# Recognition of a DUF1844 domain-containing protein by an antibody Fv

The target was a DUF1844 domain-containing protein: MGEPEQERTDESSAGPFSALVLMLGTTALVHLGAAPDPGSGETKVNLGQAKQVIDLLEVLQVKTAGNLTAAESRMLDDLLFDLRMRYLEAGKRA

The starting Fv had a heavy chain (HC) and a light chain (LC), each numbered sequentially: VH: EVQLVQSGAEVKKPGESLKISCKGSGYSFTYAYIGWVRQMPGKGLEWMGDINFDNLNAYYSEKFKVQVTISADKSISTAYLQWSSLKASDTAMYYCARNGGGSASLLAYWGQGTLVTVSS VL: DIVMTQTPLSLSVTPGQPASISCRSSQSLDLLFFGTYLHWYLQKPGQSPQLLIYEASNRFEGVPDRFSGSGSGTDFTLKISRVEAEDVGVYYCMQGLKAPYTFGQGTKVEIK

Folding the sequences together gives this model.
């Protein structure tokens, strides 16, 4: 049957897990007012929805523990760290 | 204000173990990364690795992965860099640095450095 | 690993004159909406490194406004509009996008 293909390109080919993590991270940024909503084009803060996406990433971290490459684990840790700090900062402006 | 105070200079012989420390104070942040940076005599800066104080996960540059251990004690806000068997090539200045803002890799606050000299 | 290349490696400047340091990365340091993961540090003689510019263009607190950073993608520049005696030291660019984080080779700035 088909054999696996070694991914060997730049950061754009970081693999499906990294793509999932970045997709969720960007969604959190939309709710933090740091990126435009892809549907409406508007930029607005919704702290409740930002928190929900951050919680999803935290669940993902727990559920994948022990099953990530070092690069994947680091990327998820960095992303959560960044998003949590942005969330706290956005809350101070409210 | 954030301050990082490192343990004092060390003179060691090849084969000896060593653990140097980096104690933080002035923390206003709940979350922190402490990174370690090596500077060999007359050379540039090399990131060795870091540790996330929330979950105590340590991350290493592949170059240093089997040579050192990075750890922390949250109760005293202290990170550690540790060798089980020093080599003469480990002679260098070692800095700790704490992140700034939301970026774990932004080395915003630096300790004073710990000079490690390894010679027969 | 992302390779960081600085030019020049050494720079001798008359006081009051401008200086410019280039940094090139082997991969883009931009991450859409998250920012640009390029930072500049100065290590003065006998001192620890200190942060000057973060995310390509933002001056860290306490850094004089004669320092400015610019660039995106793979090409970055640090400029000093008027070099002063206290600006002597080694300047490093650093990428913070992908571990292992890497520094450029350093640019030594001296007064002539």
């Amino acid at each position: 049957m088909g054999e696996p293909e070694q991914e060997r390109t730049d950061e754009s080919s970081a693999g499906p897990f990294s793509a999932l993590v970045l997709m969720l991270g960007t969604t959190a940024l939309v709710h933090l007012g740091a990126a435009p909503d892809p549907g409406s084009g508007e930029t607005k803060v919704n702290l409740g929805q930002a928190k929900q996406v951050i919680d999803l990433l935290e669940v993902l971290q727990v559920k994948t523990a022990g099953n990530l490459t070092a690069a994947e684990s680091r990327m998820l840790d960095d992303l959560l760290f960044d998003l949590r700090m942005r969330y706290l900062e956005a809350g101070k402006r409210a | 204000e954030v301050q990082l105070v490192q343990s004092g200079a060390e003179v060691k012989k090849p084969g000896e173990s060593l653990k140097i420390s980096c104690k933080g104070s002035g923390y206003s942040f709940t979350y922190a990364y402490i990174g370690w940076v090596r500077q060999m005599p007359g050379k540039g800066l090399e990131w060795m690795g870091d540790i996330n104080f929330d979950n105590l996960n340590a991350y290493y540059s592949e170059k240093f992965k089997v040579q050192v251990t990075i750890s922390a004690d949250k109760s005293i806000s202290t990170a550690y860099l540790q060798w089980s068997s020093l080599k003469a090539s480990d002679t260098a200045m070692y800095y700790c640095a704490r992140n700034g803002g939301g970026s774990a890799s932004l080395l915003a606050y630096w300790g004073q450095g710990t000079l490690v000299t390894v010679s027969s | 690993d992302i390779v960081m290349t600085q030019t020049p490696l050494s720079l001798s400047v008359t006081p009051g004159q401008p200086a410019s340091i280039s940094c090139r990365s082997s991969q883009s340091l931009d991450l859409l909406f998250f920012g640009t993961y390029l930072h500049w540090y100065l290590q003065k003689p006998g001192q620890s490194p200190q942060l000057l510019i973060y995310e390509a263009s933002n001056r860290f607190e306490g850094v004089p406004d004669r320092f400015s950073g610019s660039g995106s993608g793979t090409d970055f520049t640090l400029k000093i509009s008027r070099v002063e005696a206290e600006d002597v030291g080694v300047y490093y660019c650093m990428q913070g996008l992908k571990a292992p984080y890497t520094f450029g080779q350093g640019t030594k700035v001296e007064i002539k």

All structures and binding effects were computed, and none was measured.

## The surface around target Phe81

The first variant combined HC Tyr31Phe with LC Phe34Gly. HC Tyr31 had rested on target Phe81, while LC Phe34 had lain against target Gly25, Leu29 and Leu79 and hydrogen-bonded through its backbone to target Arg86. The variant was predicted to lose much of its affinity, and the starting design remained the incumbent, the best so far. No reliable pose emerged. Removing a ring that bridged two target helices was probably costlier than removing a hydroxyl, although the substitutions were not tested separately.

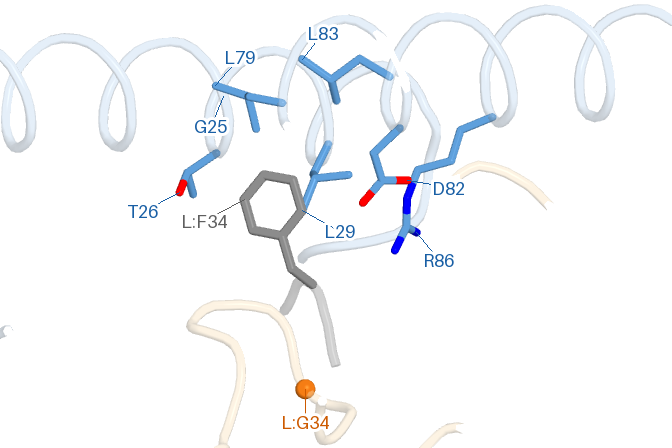
LC Phe34Gly laid onto the earlier pose near target Gly25, Leu29, Leu79 and Arg86, with the old side chain gray, the new residue orange and target residues blue. Each close-up shows one of several predicted models, with close polar atoms joined by dashes; some don't hold up in repeat predictions, and the text doesn't count them.

HC Tyr31Asn was next paired with HC Ser103Arg, replacing the ring on target Phe81 and a serine that only grazed it. Predicted binding surpassed that of the incumbent, and both substitutions were kept. HC Asn31 met target Met85, and HC Arg103 formed a salt bridge with target Asp82. That bridge may have outweighed repulsion from nearby target Arg86, but the gain could be assigned only to the pair.

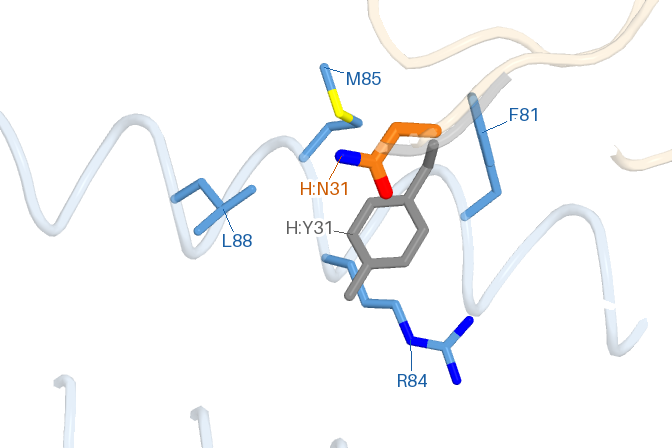
HC Tyr31Asn beside target Phe81, Arg84, Met85 and Leu88.

HC Gly100Tyr altered a CDR-H3 residue that had no lasting contact with the target. In the model, this variant seemed to bind more strongly, and it became the incumbent. The tyrosine made no steady contact either, but HC Tyr33 gained a hydrogen bond to target Asp78, and LC Phe34 lost its packing against target Leu83. The benefit was presumably indirect, perhaps because replacing glycine restricted the loop's flexibility.

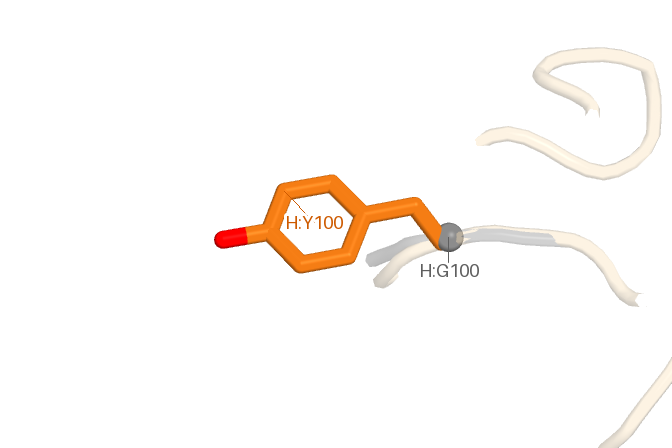
HC Gly100Tyr, with no target residue near enough to be drawn.

## Aromatic contacts at target Pro36, Asp77 and Asp78

HC Tyr59His came with LC Phe33Tyr. HC Tyr59 had covered target Ser73, Arg74 and Asp77, hydrogen-bonding to the aspartate, and LC Phe33 had lain on target Thr26, Ala35 and Pro36. The variant was expected to bind about as well as the incumbent and was not adopted. The histidine gave up packing on target Ser73 but kept the hydrogen bond, and the new LC tyrosine retained the phenylalanine's partners. Each ring apparently did much the same work as its predecessor.

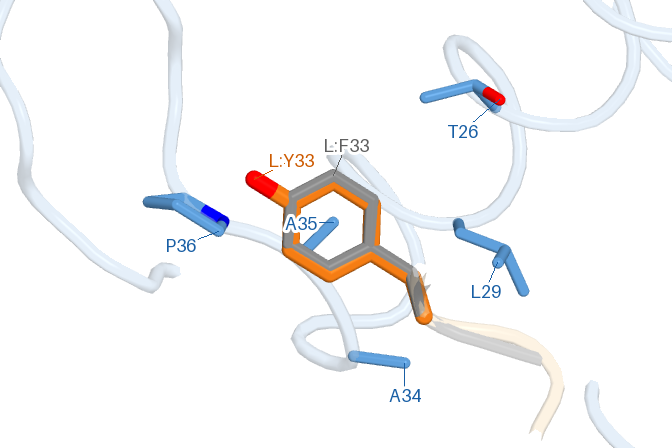
LC Phe33Tyr beside target Thr26, Ala35 and Pro36.

HC Tyr33Val and LC Phe33Trp replaced, respectively, a tyrosine that bonded to target Asp78 and touched Phe81, and the ring on target Thr26, Ala35 and Pro36. This sequence bound with essentially unchanged tightness in the model, so the incumbent stayed. The valine lost the hydrogen bond but still reached target Phe81, while the tryptophan lost target Thr26. Other contacts may have compensated: HC Asn31 and HC Ala104 closed on target Phe81, and HC Tyr59 bonded to the backbone of target Ser73.

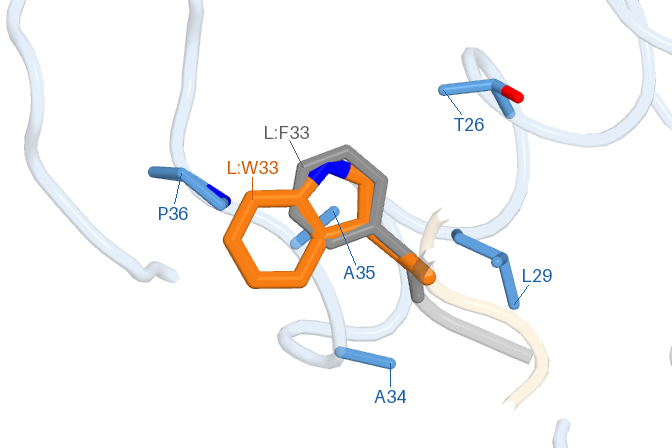
LC Phe33Trp near target Thr26, Ala35 and Pro36.

## The helix at target Ala70 and Arg74

In CDR-L3, LC Ala99Ile was combined with LC Tyr101Leu. The alanine had made no persistent contact, whereas the tyrosine had leaned on target Arg74 and hydrogen-bonded to it and to target Asp78. The variant was predicted to gain affinity, and both substitutions were carried forward. LC Ile99 settled against target Ala70, Ala71 and Arg74, LC Leu101 had no steady target partner, and HC Ser105 acquired a hydrogen bond to target Arg74. New nonpolar packing and a substitute partner for the arginine plausibly more than repaid the lost bonds.

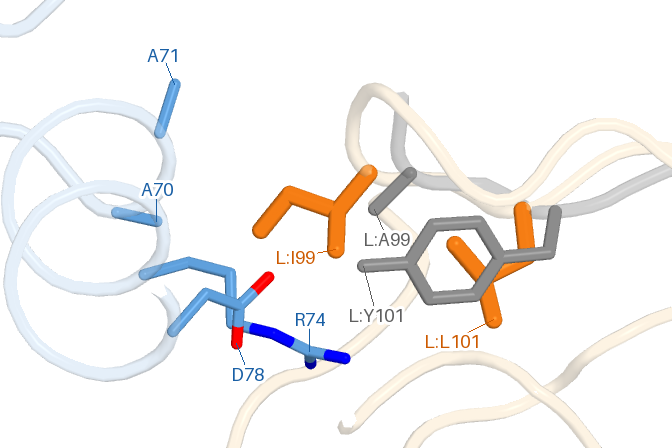
LC Ala99Ile and LC Tyr101Leu with target Ala70, Ala71, Arg74 and Asp78.

HC Ser105Ala and LC Ile99Leu then changed the serine bonded to target Arg74 and the isoleucine on target Ala70, Ala71 and Arg74. Computed binding resembled that of the incumbent, which was retained. The alanine only brushed target Arg74, and the leucine held target Ala70 and Arg74. This suggested that the serine's bond was dispensable and that either aliphatic isomer could cover the patch.

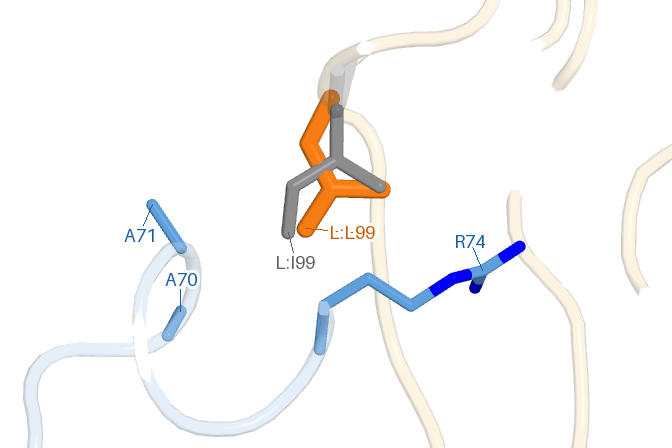
LC Ile99Leu beside target Ala70, Ala71 and Arg74.

HC Tyr59Gly was joined by HC Gly102Lys. The tyrosine had lain along target Ser73, Arg74 and Asp77, by now bonding to both the serine and the aspartate, and HC Gly102 had skimmed target Phe81, Asp82 and Met85. The modelled variant seemed to bind less strongly and was set aside. HC Gly59 scarcely reached target Arg74, HC Tyr33 lost its packing there, and LC Ile99 left target Ala71. The lysine lay against target Asp82, Met85 and the like-charged Arg86. Both the missing ring and charge repulsion could have contributed.

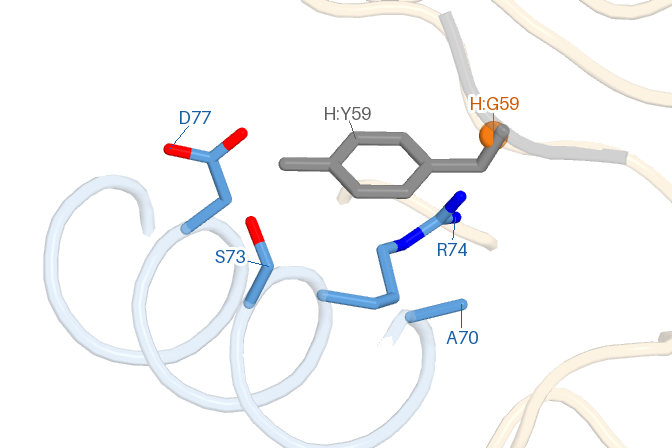
HC Tyr59Gly near target Ser73, Arg74 and Asp77.

HC Ala32Leu and LC Ile99Trp enlarged an alanine at the fringe of target Phe81 and the isoleucine on target Ala70, Ala71 and Arg74. The variant was expected to bind far less tightly, and the incumbent stood. Both new residues kept the old partners, although HC Tyr33 no longer rested on target Arg74. The contacts did not explain so large a loss; crowding at either site was possible.

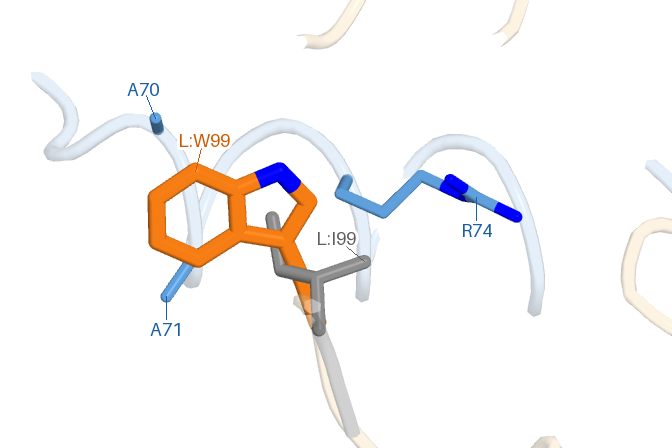
LC Ile99Trp beside target Ala70, Ala71 and Arg74.

## The flanks at target Leu88 and Pro36

HC Asn31Arg replaced a residue that by this stage only grazed target Phe81. The sequence was predicted to bind with about the same tightness, and the asparagine was retained. The arginine extended to target Leu88, a contact that apparently offered no net advantage.

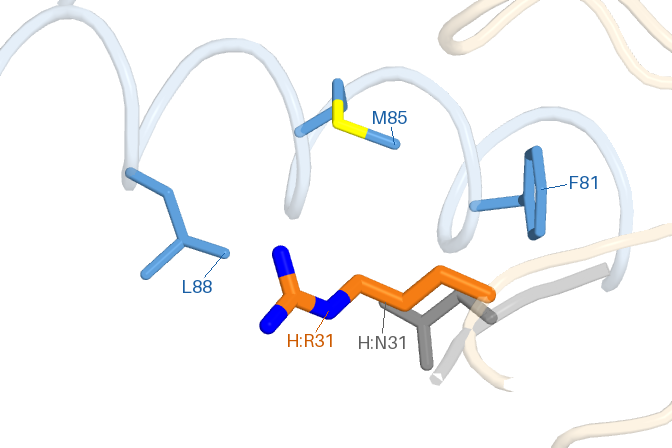
HC Asn31Arg with target Phe81, Met85 and Leu88.

LC Phe33Ile and LC Ile99Ala exchanged the ring on target Thr26, Ala35 and Pro36 and the side chain on target Ala70, Ala71 and Arg74. The variant was predicted to lose affinity and was not kept. LC Ile33 traded target Pro36 for Leu29, and LC Ala99 hardly reached target Arg74. HC Tyr33 also lost that arginine, while HC Asn31 regained target Met85. Uncovering the two target alanines was a likely cost, though inseparable from the loss of the ring.

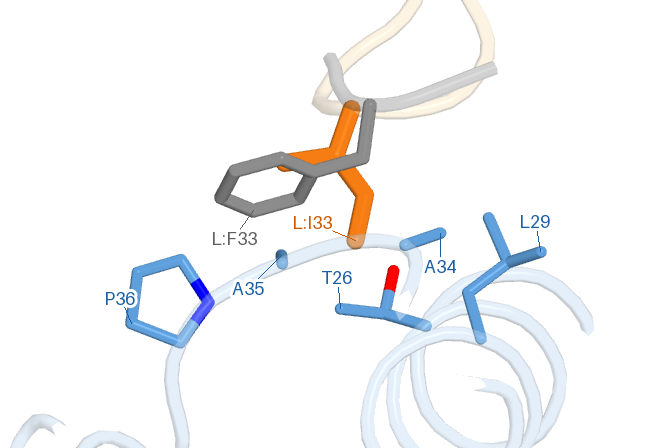
LC Phe33Ile near target Thr26, Leu29, Ala35 and Pro36.

## The heavy-chain loops along the target helix

HC Gly101Trp and HC Ala104Met changed two lightly engaged residues, the glycine near target Phe81 and Met85 and the alanine near target Arg74, Asp78 and Phe81. Predicted binding trailed that of the incumbent, which stayed. The tryptophan spread over target Met85, Arg86 and Glu89, the methionine covered target Arg74, Asp77, Asp78 and Phe81, and the LC Phe34 backbone bonded to target Arg86. HC Tyr33, however, lost target Phe81. The added bulk may have displaced useful packing and shielded charged groups from water.

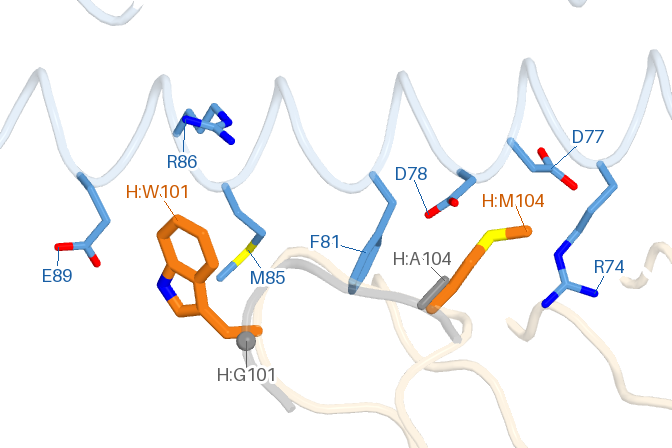
HC Ala104Met and HC Gly101Trp with target Arg74, Asp78, Phe81, Met85 and Glu89.

HC Tyr33Asp and HC Asn99Phe replaced two residues lying against target Phe81, of which the tyrosine also touched target Arg74 and bonded to Asp78. In the model, the variant seemed to bind far less strongly, and it was discarded. It could not be placed on the target with confidence, so its contacts were unknown. A carboxylate near target Asp77 and Asp78 might have been repelled, or the new ring might have lacked room.

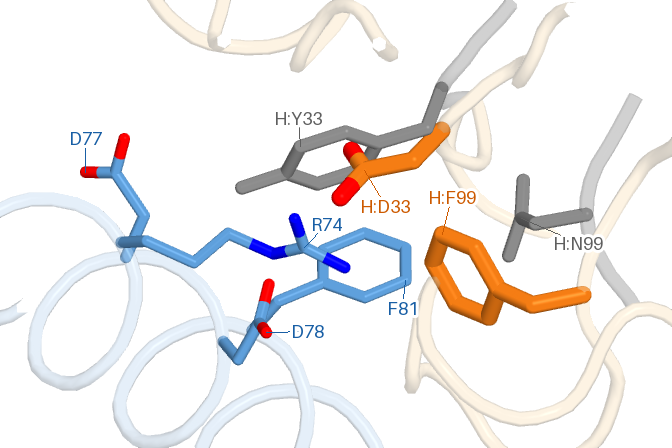
HC Tyr33Asp and HC Asn99Phe with target Arg74, Asp77, Asp78 and Phe81.

HC Asn52Trp was paired with HC Gly102Phe. The asparagine had only brushed target Asp77, and the glycine target Phe81, Asp82 and Met85. The variant was expected to bind far less tightly and was not adopted. The tryptophan pressed on target Asp77 and Phe81, and the phenylalanine on target Asp82, Met85 and Arg86. Large rings may have stripped water from these aspartates without supplying polar partners in return.

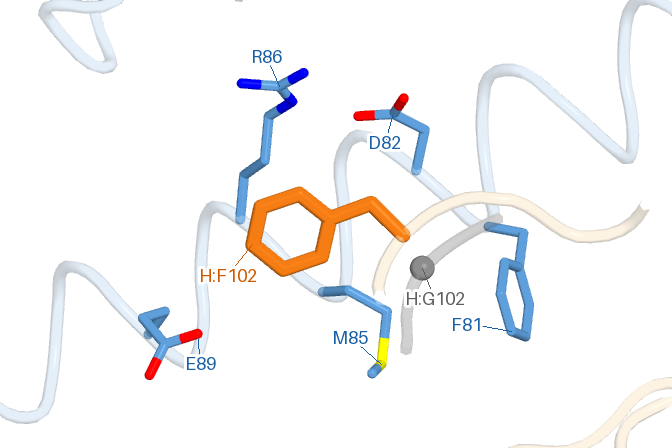
HC Gly102Phe beside target Asp82, Met85 and Arg86.

HC Tyr59Arg alone replaced the ring that lay over target Arg74 and bonded to target Ser73 and Asp77. The sequence was computed to bind far more loosely, leaving the incumbent in place. No dependable pose was found. Although arginine could in principle pair with target Asp77, it lacked the ring and would have brought positive charge near target Arg74, either of which might account for the loss.

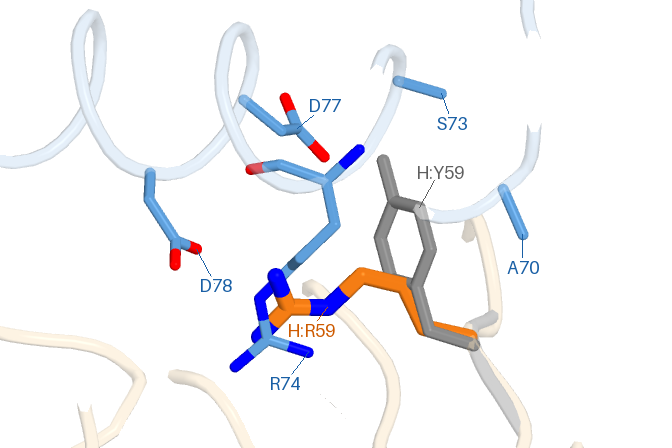
HC Tyr59Arg laid onto the earlier pose near target Ser73, Arg74 and Asp77.

HC Ala32Val and HC Tyr59Trp changed the alanine bordering target Phe81 and the same tyrosine on target Ser73, Arg74 and Asp77. The variant was predicted to keep roughly the affinity of the incumbent, which was retained. The valine remained marginal, while the tryptophan preserved the packing, reached target Ala70 and bonded to target Ser73. HC positions 57 and 59 lost their bonds to target Asp77, but HC Asn31, HC Ala104 and LC Phe34 gained contacts with target Met85, Phe81 and Arg86, respectively. With a ring still in place, these changes apparently balanced.

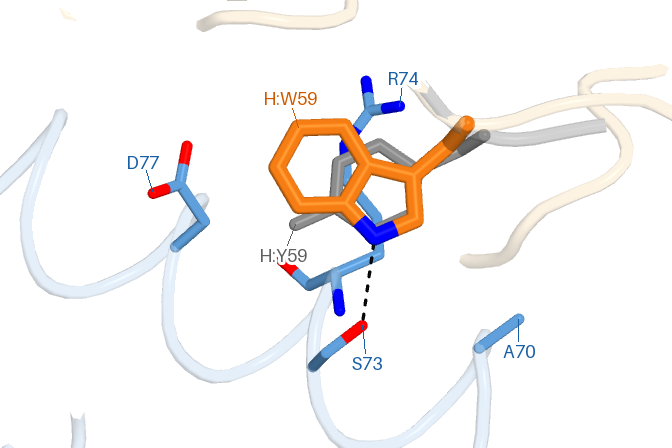
HC Tyr59Trp beside target Ala70, Ser73, Arg74 and Asp77.

## The interface as a whole

The best design carried HC Tyr31Asn, HC Gly100Tyr, HC Ser103Arg, LC Ala99Ile and LC Tyr101Leu. It had a confidently modelled interface and was predicted to bind far better than the starting Fv.

Its sequence was: VH: EVQLVQSGAEVKKPGESLKISCKGSGYSFTNAYIGWVRQMPGKGLEWMGDINFDNLNAYYSEKFKVQVTISADKSISTAYLQWSSLKASDTAMYYCARNYGGRASLLAYWGQGTLVTVSS VL: DIVMTQTPLSLSVTPGQPASISCRSSQSLDLLFFGTYLHWYLQKPGQSPQLLIYEASNRFEGVPDRFSGSGSGTDFTLKISRVEAEDVGVYYCMQGLKIPLTFGQGTKVEIK

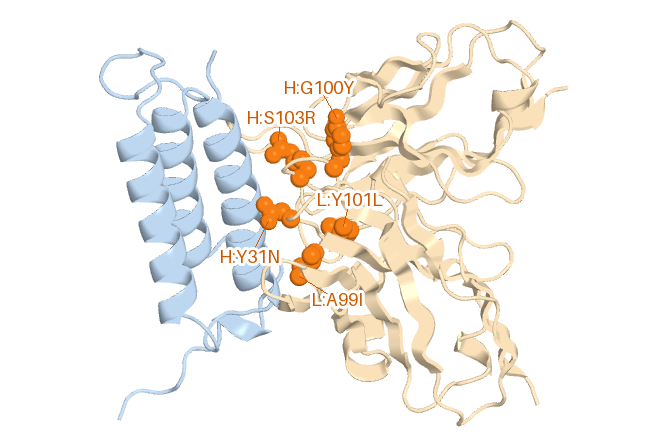
The final complex, with the target pale blue, the binder pale orange and side chains that differ from the start as orange spheres.

The predictions favored polar partners along the target's charged helix: HC Asp50 for target Arg74, HC Arg103 for target Asp82, and HC Asn55 and Asn57 for target Asp77. HC Tyr33 and Asn99 supported target Phe81. HC position 59 appeared to need an aromatic ring, with histidine and tryptophan tolerated in paired substitutions, and tyrosine was preferred to glycine at HC position 100 despite making no steady contact.

In the light chain they favored nonpolar cover: Leu31 on target Leu22, a ring at position 33 against target Ala35 and Pro36, Phe34 between target Leu29 and Leu79, and isoleucine or leucine at position 99 beside target Ala70.

They disfavored arginine at HC position 59. On the weaker evidence of paired substitutions, they also disfavored glycine in place of the anchoring rings, an acid at HC position 33, tryptophan or alanine at LC position 99, and bulky residues at HC positions 32, 52, 99, 101, 102 and 104, even where that bulk added contacts.